Q: What are the target and the starting binder?

A: The target is a bacterial haem-binding uptake protein of the Tiki superfamily, or possibly just its ChaN domain: MHLITTPIPLSFVTENANCTNPDGKSLCKAVVDVDRKIMVIGGSMHVDEEEMLLDEESEQNNLWGVNLYPDQFGTSDFVEFDSMINLRPNLGNRSRSVENVETQKQILSIVSSLVHA

The starting binder is a nanobody, numbered here sequentially along its chain: QVQLVESGGGLVQAGGSLRLSCAASGRTSHTKSMGWFRQAPGKERESVAAINLIDGSTHYADSVKGRFTISRDNSKNTVYLQMNSLKPEDTAVYYCAASFHRLFGLEGLIKYWGQGTQVTVSS

Co-folded model of the target and the binder:
């Protein structure tokens, strides 16, 4: 499990794609801090990645869970907005997705800046 | 960096009562909810009761409503499960759990688990 504060190659995301979705596709779990513009990757659960960011003084309200599919790099399927940690009814987010479009754009921008081919 | 230690399990006759305790220690400042799951042999682990450590609100599984009561001490470091009118179907290993989130009943939101305490209810 790795704190990502500077850009990494896609191969590093592939090495950390430790999870499998129901369709059998490998994915790398990530939690993104939209304020600090950093992420943690390679945890078994998003809550493990969230803990690392909270310990590094991230504010919980800025933390969002996603799944990275390295085989889909360069497509709209690279980042999937799906995590139990996104269930934040007190913030108006009532699903596992990221419902606010501006927050989605922030996450995509941050992931794009931190992961290169 | 949170440790959860359960106590209070044991053998009891149907209709009896037990009180489970869970003491949390370590870096508890990020914990927003605590509660109990249980797992009977051959069954999936299920949520039983939860308490929001911020506002004190509680939630219960339908199968235990009116019989079980979750509470906490003033320090918020210990939670209790008072189990009354126990039935043989309450027989399970009971796990204390803690979450960084107000929502509790989803295993994907649970960061810390206790080692479990056996509750056995004889007929």
């Amino acid at each position: 499990m790795h704190l990502i504060t500077t850009p990494i190659p896609l191969s590093f995301v592939t090495e950390n794609a430790n999870c499998t979705n129901p369709d059998g596709k490998s994915l790398c779990k990530a939690v993104v801090d939209v304020d600090r513009k950093i992420m943690v990757i390679g945890g078994s659960m998003h809550v493990d990645e969230e803990e690392m960011l909270l310990d590094e003084e991230s504010e919980q309200n800025n933390l969002w869970g996603v799944n990275l599919y390295p085989d889909q790099f360069g497509t709209s399927d690279f980042v999937e907005f799906d995590s139990m940690i996104n269930l934040r009814p007190n913030l108006g987010n009532r699903s596992r997705s990221v419902e606010n479009v501006e927050t989605q754009k922030q996450i995509l921008s941050i992931v794009s800046s931190l992961v290169h081919a | 960096q949170v440790q959860l230690v359960e106590s209070g399990g044991g053998l009891v006759q149907a209709g009896g009562s037990l009180r489970l305790s869970c003491a949390a220690s370590g870096r508890t400042s990020h914990t927003k909810s605590m509660g109990w799951f249980r797992q009977a042999p051959g069954k999936e682990r299920e949520s039983v009761a939860a308490i929001n450590l911020i506002d004190g609100s509680t939630h219960y599984a339908d199968s235990v409503k009116g019989r079980f009561t979750i509470s906490r001490d003033n320090s918020k470091n210990t939670v209790y499960l008072q189990m009354n009118s126990l039935k043989p179907e309450d027989t399970a290993v009971y796990y204390c759990a803690a979450s960084f989130h107000r929502l509790f009943g989803l295993e994907g939101l649970i960061k810390y688990w206790g080692q479990g305490t056996q509750v056995t209810v004889s007929s």

Q: What is the site like?

A: The target's helices supply acidic D48, E50, E51 and D55, polar Q60, and nonpolar V47, L54, M84, I85 and P89. Its loops add M45, L87, R88 and R96. The nanobody meets this surface mostly through CDR3, with help from CDR1. All structures and outcomes here are computed, and none is confirmed by experiment.

Q: What does R102E, in the binder's CDR3, do to the starting design?

A: It ranks better and becomes the incumbent, the design that later candidates build on and are compared with. Arginine and glutamate both only graze the target's N90, and binder L103 loses its contact with target P89. These contacts do not explain the gain.

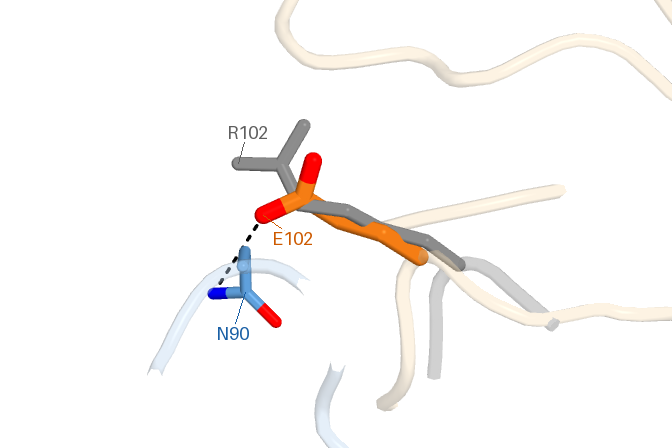
R102E is shown near target N90, with the old side chain in gray, the new one in orange and target residues in blue. In every panel, a dashed line is a polar contact in that particular model; the discussion ignores those that don't recur across predictions.

Q: What about F100A/E102F/L109F, all in CDR3?

A: The predicted effect is strongly negative, so the incumbent stays. In the incumbent, F100 rests against the target's E50, E51 and L54, with a backbone hydrogen bond to Q60, while L109 lies against M84 and I85. The candidate has no reliable modelled placement, and the loss cannot be assigned to any one substitution.

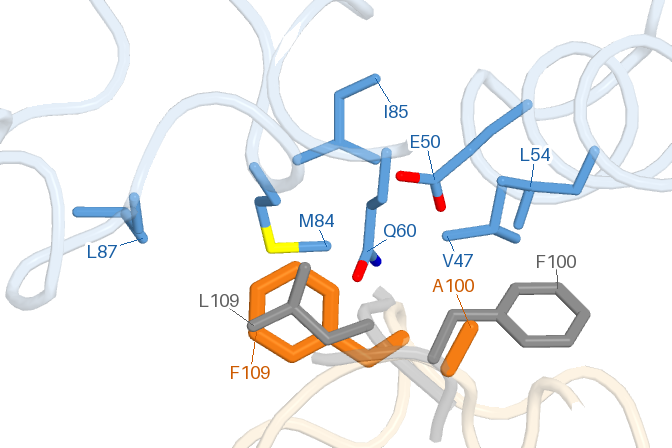
F100A and L109F are shown with target residues including E50, L54, M84 and I85.

Q: And F100L alone?

A: This is predicted to be beneficial and is carried forward. Leucine keeps the packing on target E51 and the backbone hydrogen bond to Q60, while giving up E50 and L54. In CDR1, binder H30 gains a hydrogen bond to target D55. The smaller side chain may let the neighbouring loop settle closer.

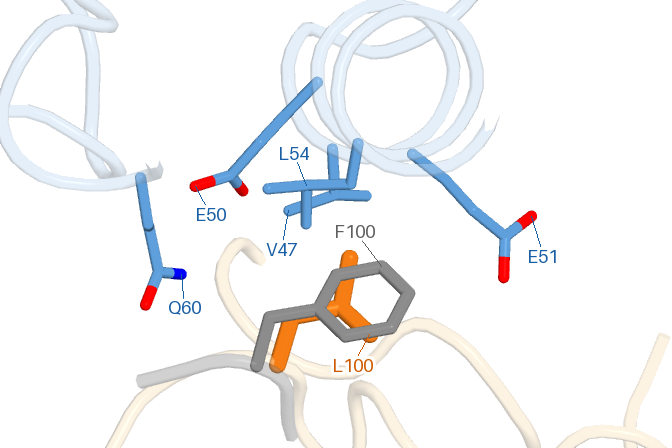
F100L is shown with target V47, E50, E51, L54 and Q60.

Q: How does K111H, late in CDR3, fare?

A: It ranks far worse and is dropped. Lysine lies along the target's V47, D48 and E51, forming salt bridges with both acids. Histidine retains only V47 and hydrogen-bonds to E50 instead. Binder L100 picks up L54, but H30 loses D55 and L109 loses I85. The ring probably fits this surface poorly and unsettles its neighbours.

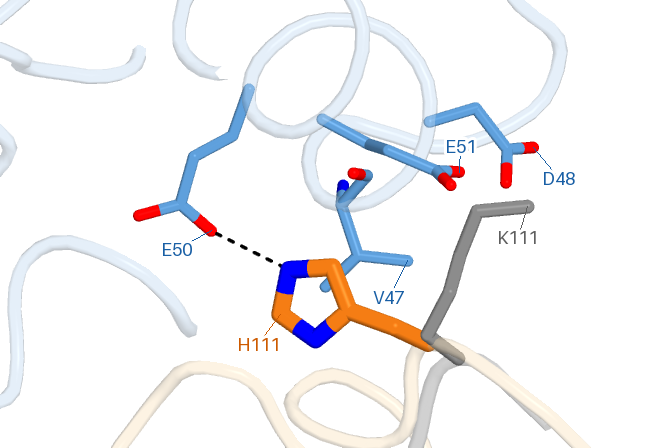
K111H is shown with target V47, D48, E50 and E51.

Q: What follows from E102G/I110L/Y112D in CDR3?

A: The candidate is expected to be a much weaker binder. Positions 102 and 110 lose what were only glancing contacts. Y112 packs against target E51 and hydrogen-bonds to it, whereas aspartate puts a negative charge beside that acid. Repulsion is a plausible cause, though the other substitutions may contribute.

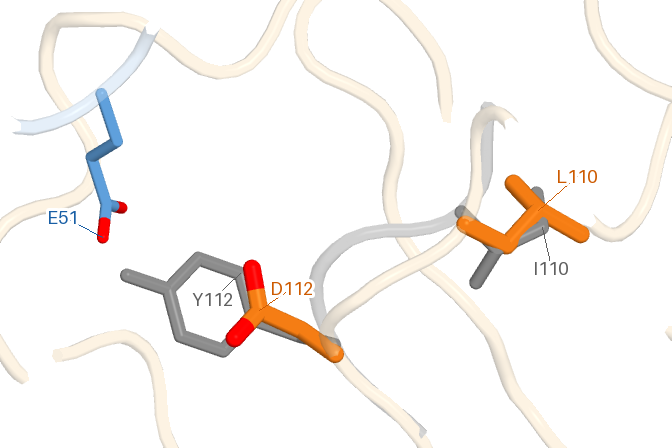
Y112D and I110L are shown with target E51.

Q: In CDR1, what does K32T do?

A: It is predicted to be very damaging. The incumbent's lysine hydrogen-bonds to the target's Q60, while threonine makes no lasting contact. Although threonine can donate a hydrogen bond, it is probably too short to reach.

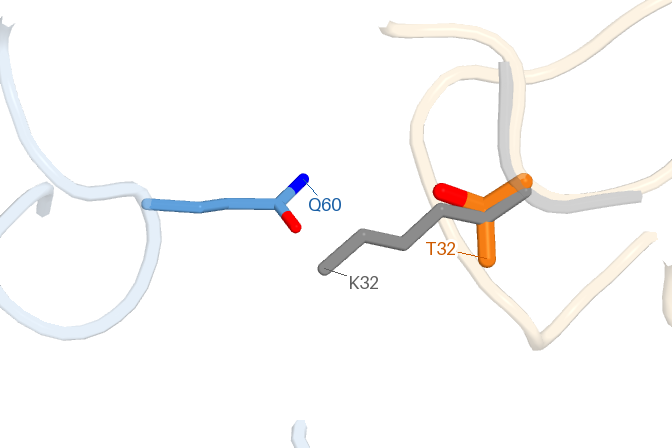
K32T is shown with target Q60.

Q: And K32L at the same position?

A: That also ranks far worse, so K32 stays. Leucine cannot replace the bond to Q60. Binder R27, H30 and L100 gain contacts with target D55, L54 and V47 respectively, but L106 comes off M84 and K111 stops packing on D48. Together, the two candidates suggest that position 32 needs both reach and a polar tip.

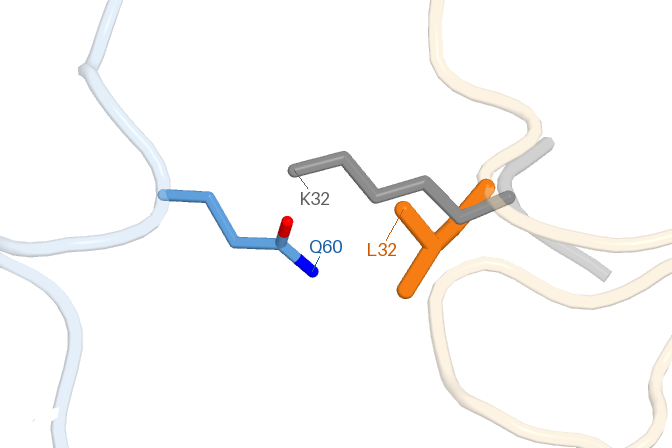
K32L is shown with target Q60.

Q: What is the effect of G108P in CDR3?

A: It is predicted to be neutral, and the incumbent is unchanged. Glycine only brushes the target's V47 and M84, whereas proline sits against M84. There seems to be room for a side chain here, but that added packing brings no clear advantage.

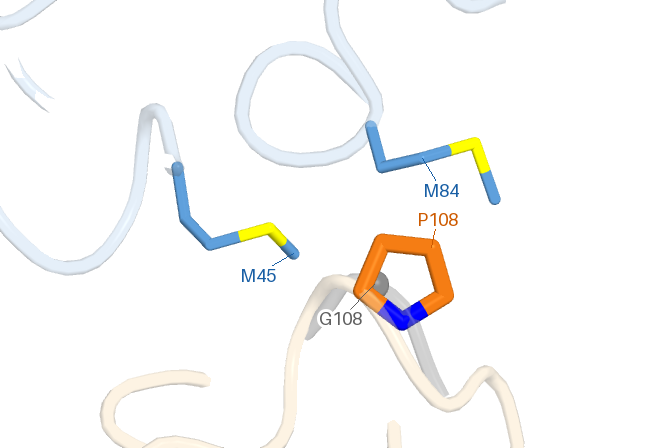
G108P is shown with target M45 and M84.

Q: How does L100V compare?

A: A much weaker binder is expected. Valine keeps the backbone hydrogen bond to target Q60 but packs on L54 in place of E51. Binder H30 loses its bond to D55, and K111 no longer packs on V47 or D48. Valine is shorter than leucine or phenylalanine and branches next to the backbone, which may shift the loop.

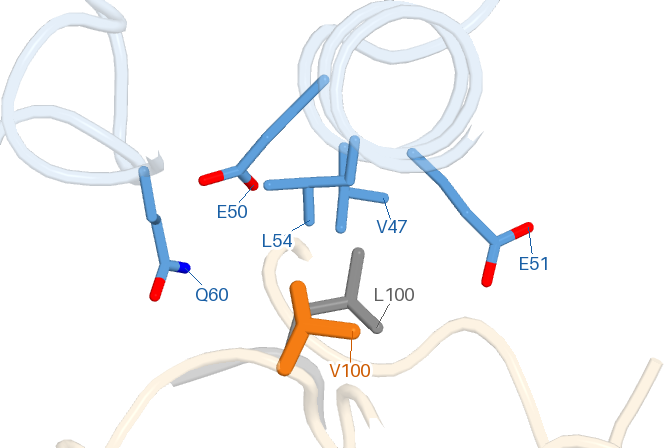
L100V is shown with target V47, E50, E51, L54 and Q60.

Q: What about L106K/G108E/K111I, all in CDR3?

A: The set is predicted to be tolerated, ranking about level with the incumbent, and is not adopted. Lysine at 106 lies against target M84, as leucine does. E108 adds packing on M84 and a salt bridge to R96. I111 gives up lysine's salt bridges but still covers V47, D48 and E51. Gains and losses may cancel.

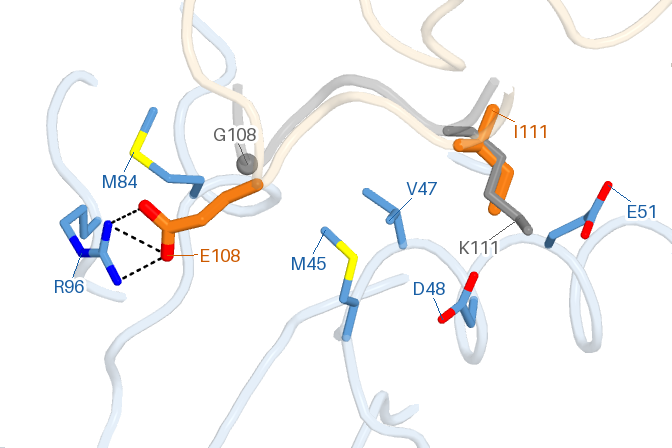
K111I and G108E are shown with target residues including V47, D48, E51, M84 and R96.

Q: What does L103E do in CDR3?

A: It ranks worse. Leucine rests on the target's L87, while glutamate leaves it and contacts P89. Both target residues are nonpolar, so a charged side chain is probably a poorer partner for this patch.

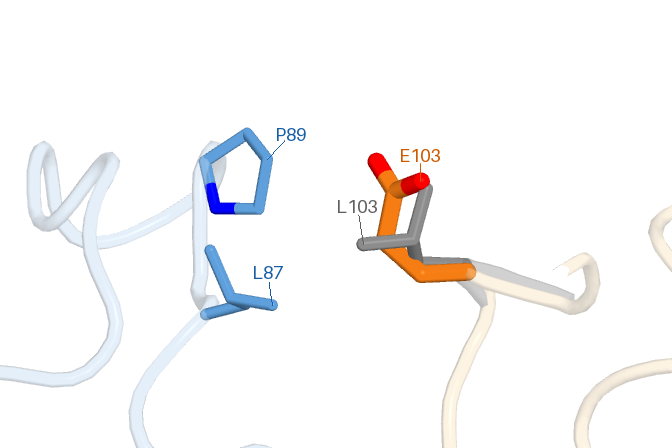
L103E is shown with target L87 and P89.

Q: And the CDR3 combination L106V/G108N/L109F?

A: The predicted effect is markedly negative. The shorter valine hardly reaches target M84, and asparagine only skims M45, where glycine skimmed V47 and M84. F109 still meets M84 and I85, but binder H30 loses its bond to D55. Poorer packing around M84 could be responsible, though this candidate cannot separate the substitutions.

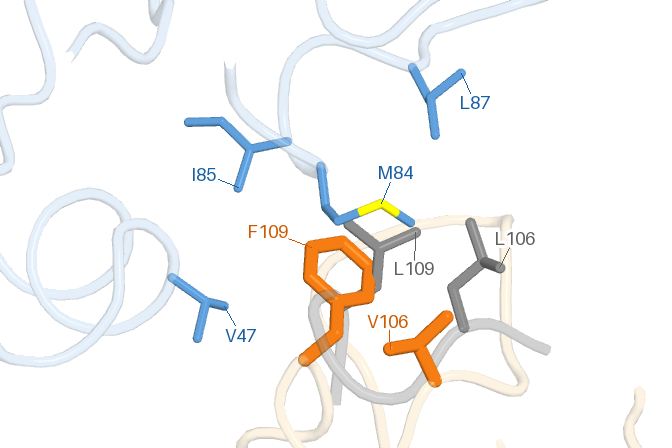
L109F and L106V are shown with target V47, M84, I85 and L87.

Q: What happens with L103G?

A: It is predicted to be deleterious, so L103 remains. With no side chain, the position loses target L87 and finds no other steady partner. Glycine and glutamate both give up that contact, which suggests it is worth keeping.

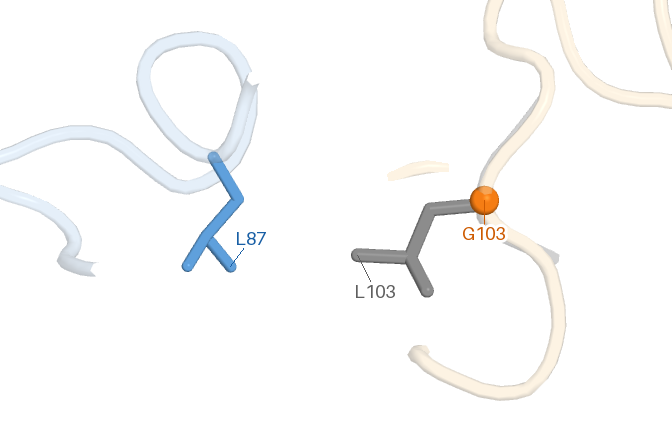
L103G is shown with target L87.

Q: How does H101L fare in CDR3?

A: It ranks far worse. Histidine hydrogen-bonds to the target's E50 and nestles against E50, I85 and R88. With leucine, the prediction finds no dependable way to seat the binder. Leucine offers bulk but no hydrogen-bonding group, which may matter between these charged neighbours.

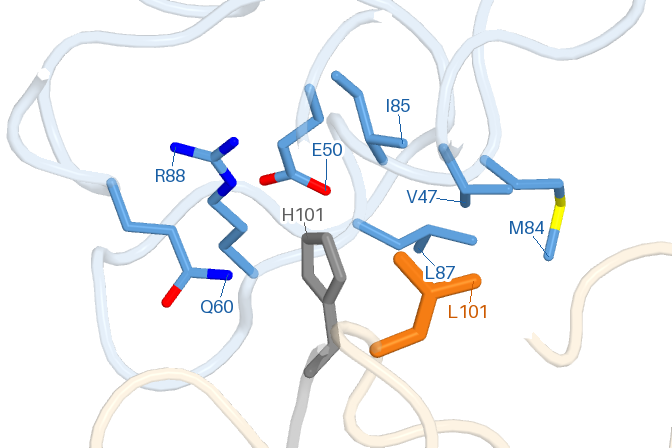
H101L is shown with target residues including E50, I85 and R88.

Q: And H101V?

A: This too is predicted to be highly deleterious, and the binder's placement is again uncertain. Neither aliphatic side chain can supply the bond to target E50 or mimic a flat ring against I85 and R88. Histidine's polarity, its shape or both seem to be needed.

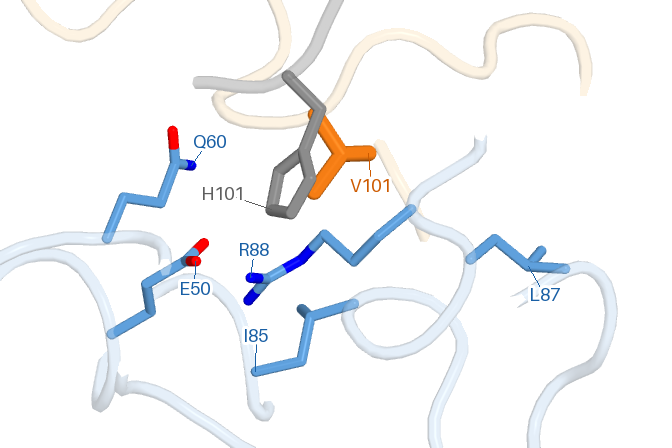
H101V is shown with target E50, Q60, I85, L87 and R88.

Q: What about S29P/G108E/K111I, spanning CDR1 and CDR3?

A: It is expected to be a stronger binder and becomes the incumbent. Neither serine nor proline at 29 contacts the target steadily. E108 goes beyond glycine's light touch to pack on M84 and pair with R96, while I111 covers V47, D48 and E51 without lysine's salt bridges. Binder L100 also gains E50, and L103 regains P89.

The earlier candidate with G108E/K111I ranks only level, but it has L106K and lacks S29P. Proline may steady CDR1, or leucine may suit M84 better, and the comparison cannot tell which.

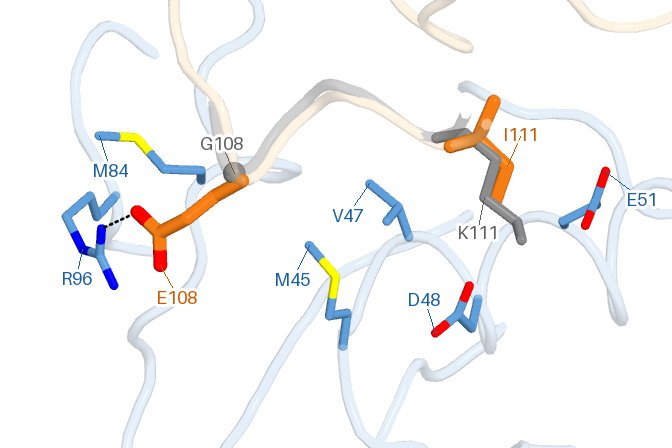
K111I and G108E are shown with target M45, V47, D48, E51, M84 and R96.

Q: What does L109F do by itself?

A: It ranks far worse than the new incumbent. Leucine fits against the target's M84 and I85, while phenylalanine keeps M84 but trades I85 for L87. The ring is probably too bulky to sit the same way, and it may also have hurt the earlier combinations containing it.

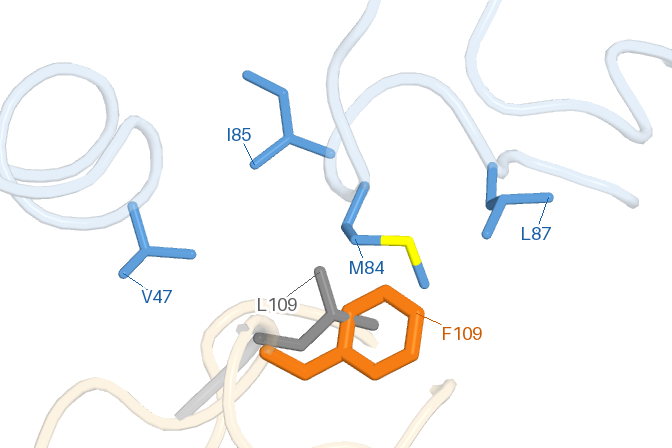
L109F is shown with target V47, M84, I85 and L87.

Q: And L100G/H101T/I111L in CDR3?

A: These are predicted to be severely damaging, and no trustworthy arrangement of the complex emerges. Glycine removes the side chain lying on target E50 and E51, threonine replaces the ring beside E50, I85 and R88, and leucine reshapes the residue covering V47, D48 and E51. The result resembles the other H101 replacements, but no single cause is isolated.

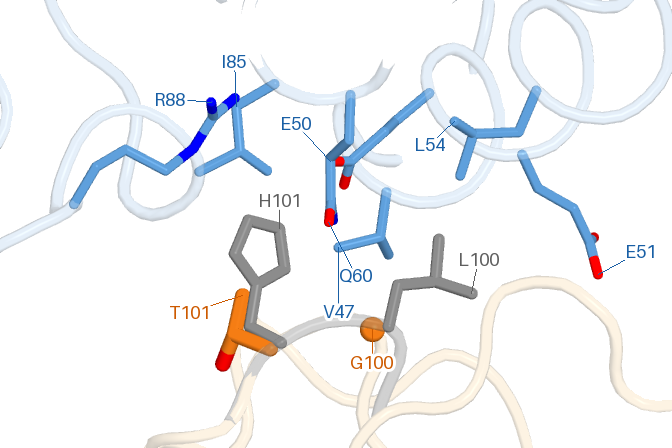
H101T and L100G are laid onto the earlier design's pose, with target residues including E50, E51, I85 and R88.

Q: What is the outcome of I111T?

A: Binding is expected to be much weaker, so the incumbent stands. Threonine branches like isoleucine but is smaller and more polar, and it only grazes the target's V47, D48 and E51. A new contact between binder E108 and target M45 does not compensate. Lysine and isoleucine cover this stretch while histidine and threonine do not, suggesting that close packing matters even beside acids.

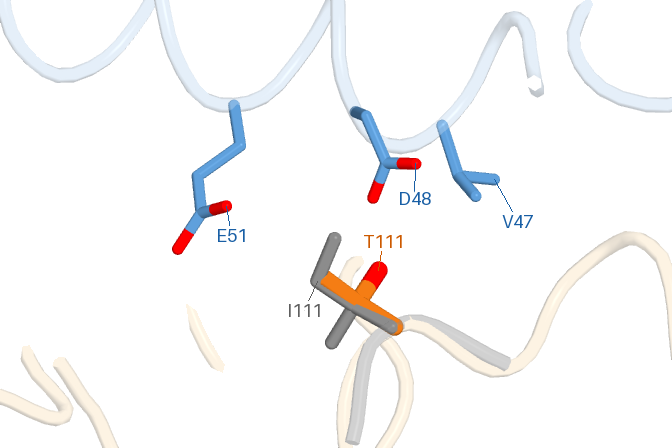
I111T is shown with target V47, D48 and E51.

Q: Which design is best overall?

A: The one carrying S29P/F100L/R102E/G108E/K111I ranks far better than the start, and its interface is predicted with confidence. Its sequence is: QVQLVESGGGLVQAGGSLRLSCAASGRTPHTKSMGWFRQAPGKERESVAAINLIDGSTHYADSVKGRFTISRDNSKNTVYLQMNSLKPEDTAVYYCAASLHELFGLEELIIYWGQGTQVTVSS

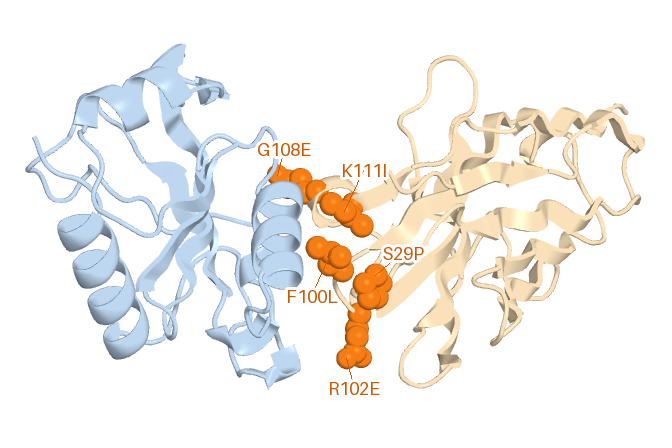
The whole final complex has the target in pale blue, the binder in pale orange and the side chains that differ from the start as orange spheres.

Q: What does this target want from a binder?

A: The predictions favor a few well-placed polar contacts among closely fitting nonpolar side chains. Binder H101 bonds to target E50 and packs on I85 and R88, and K32 reaches Q60. H30 bonds to D55 and Y112 to E51, though neither is varied alone.

For packing, they favor leucine at binder position 100 against target E50 and E51, at 103 against L87 and P89, and at 109 against M84 and I85. Position 106 should probably be long enough to reach M84, and 111 should cover V47, D48 and E51, as isoleucine does. Glutamate is favored at 102, for unclear reasons, and at 108, facing R96, though E108 and I111 rank better only together with P29.

They disfavor aliphatic replacements for H101, threonine or leucine at 32, valine at 100, glycine or glutamate at 103, phenylalanine at 109, and histidine or threonine at 111. An acid at 112, beside the target's E51, is probably also best avoided.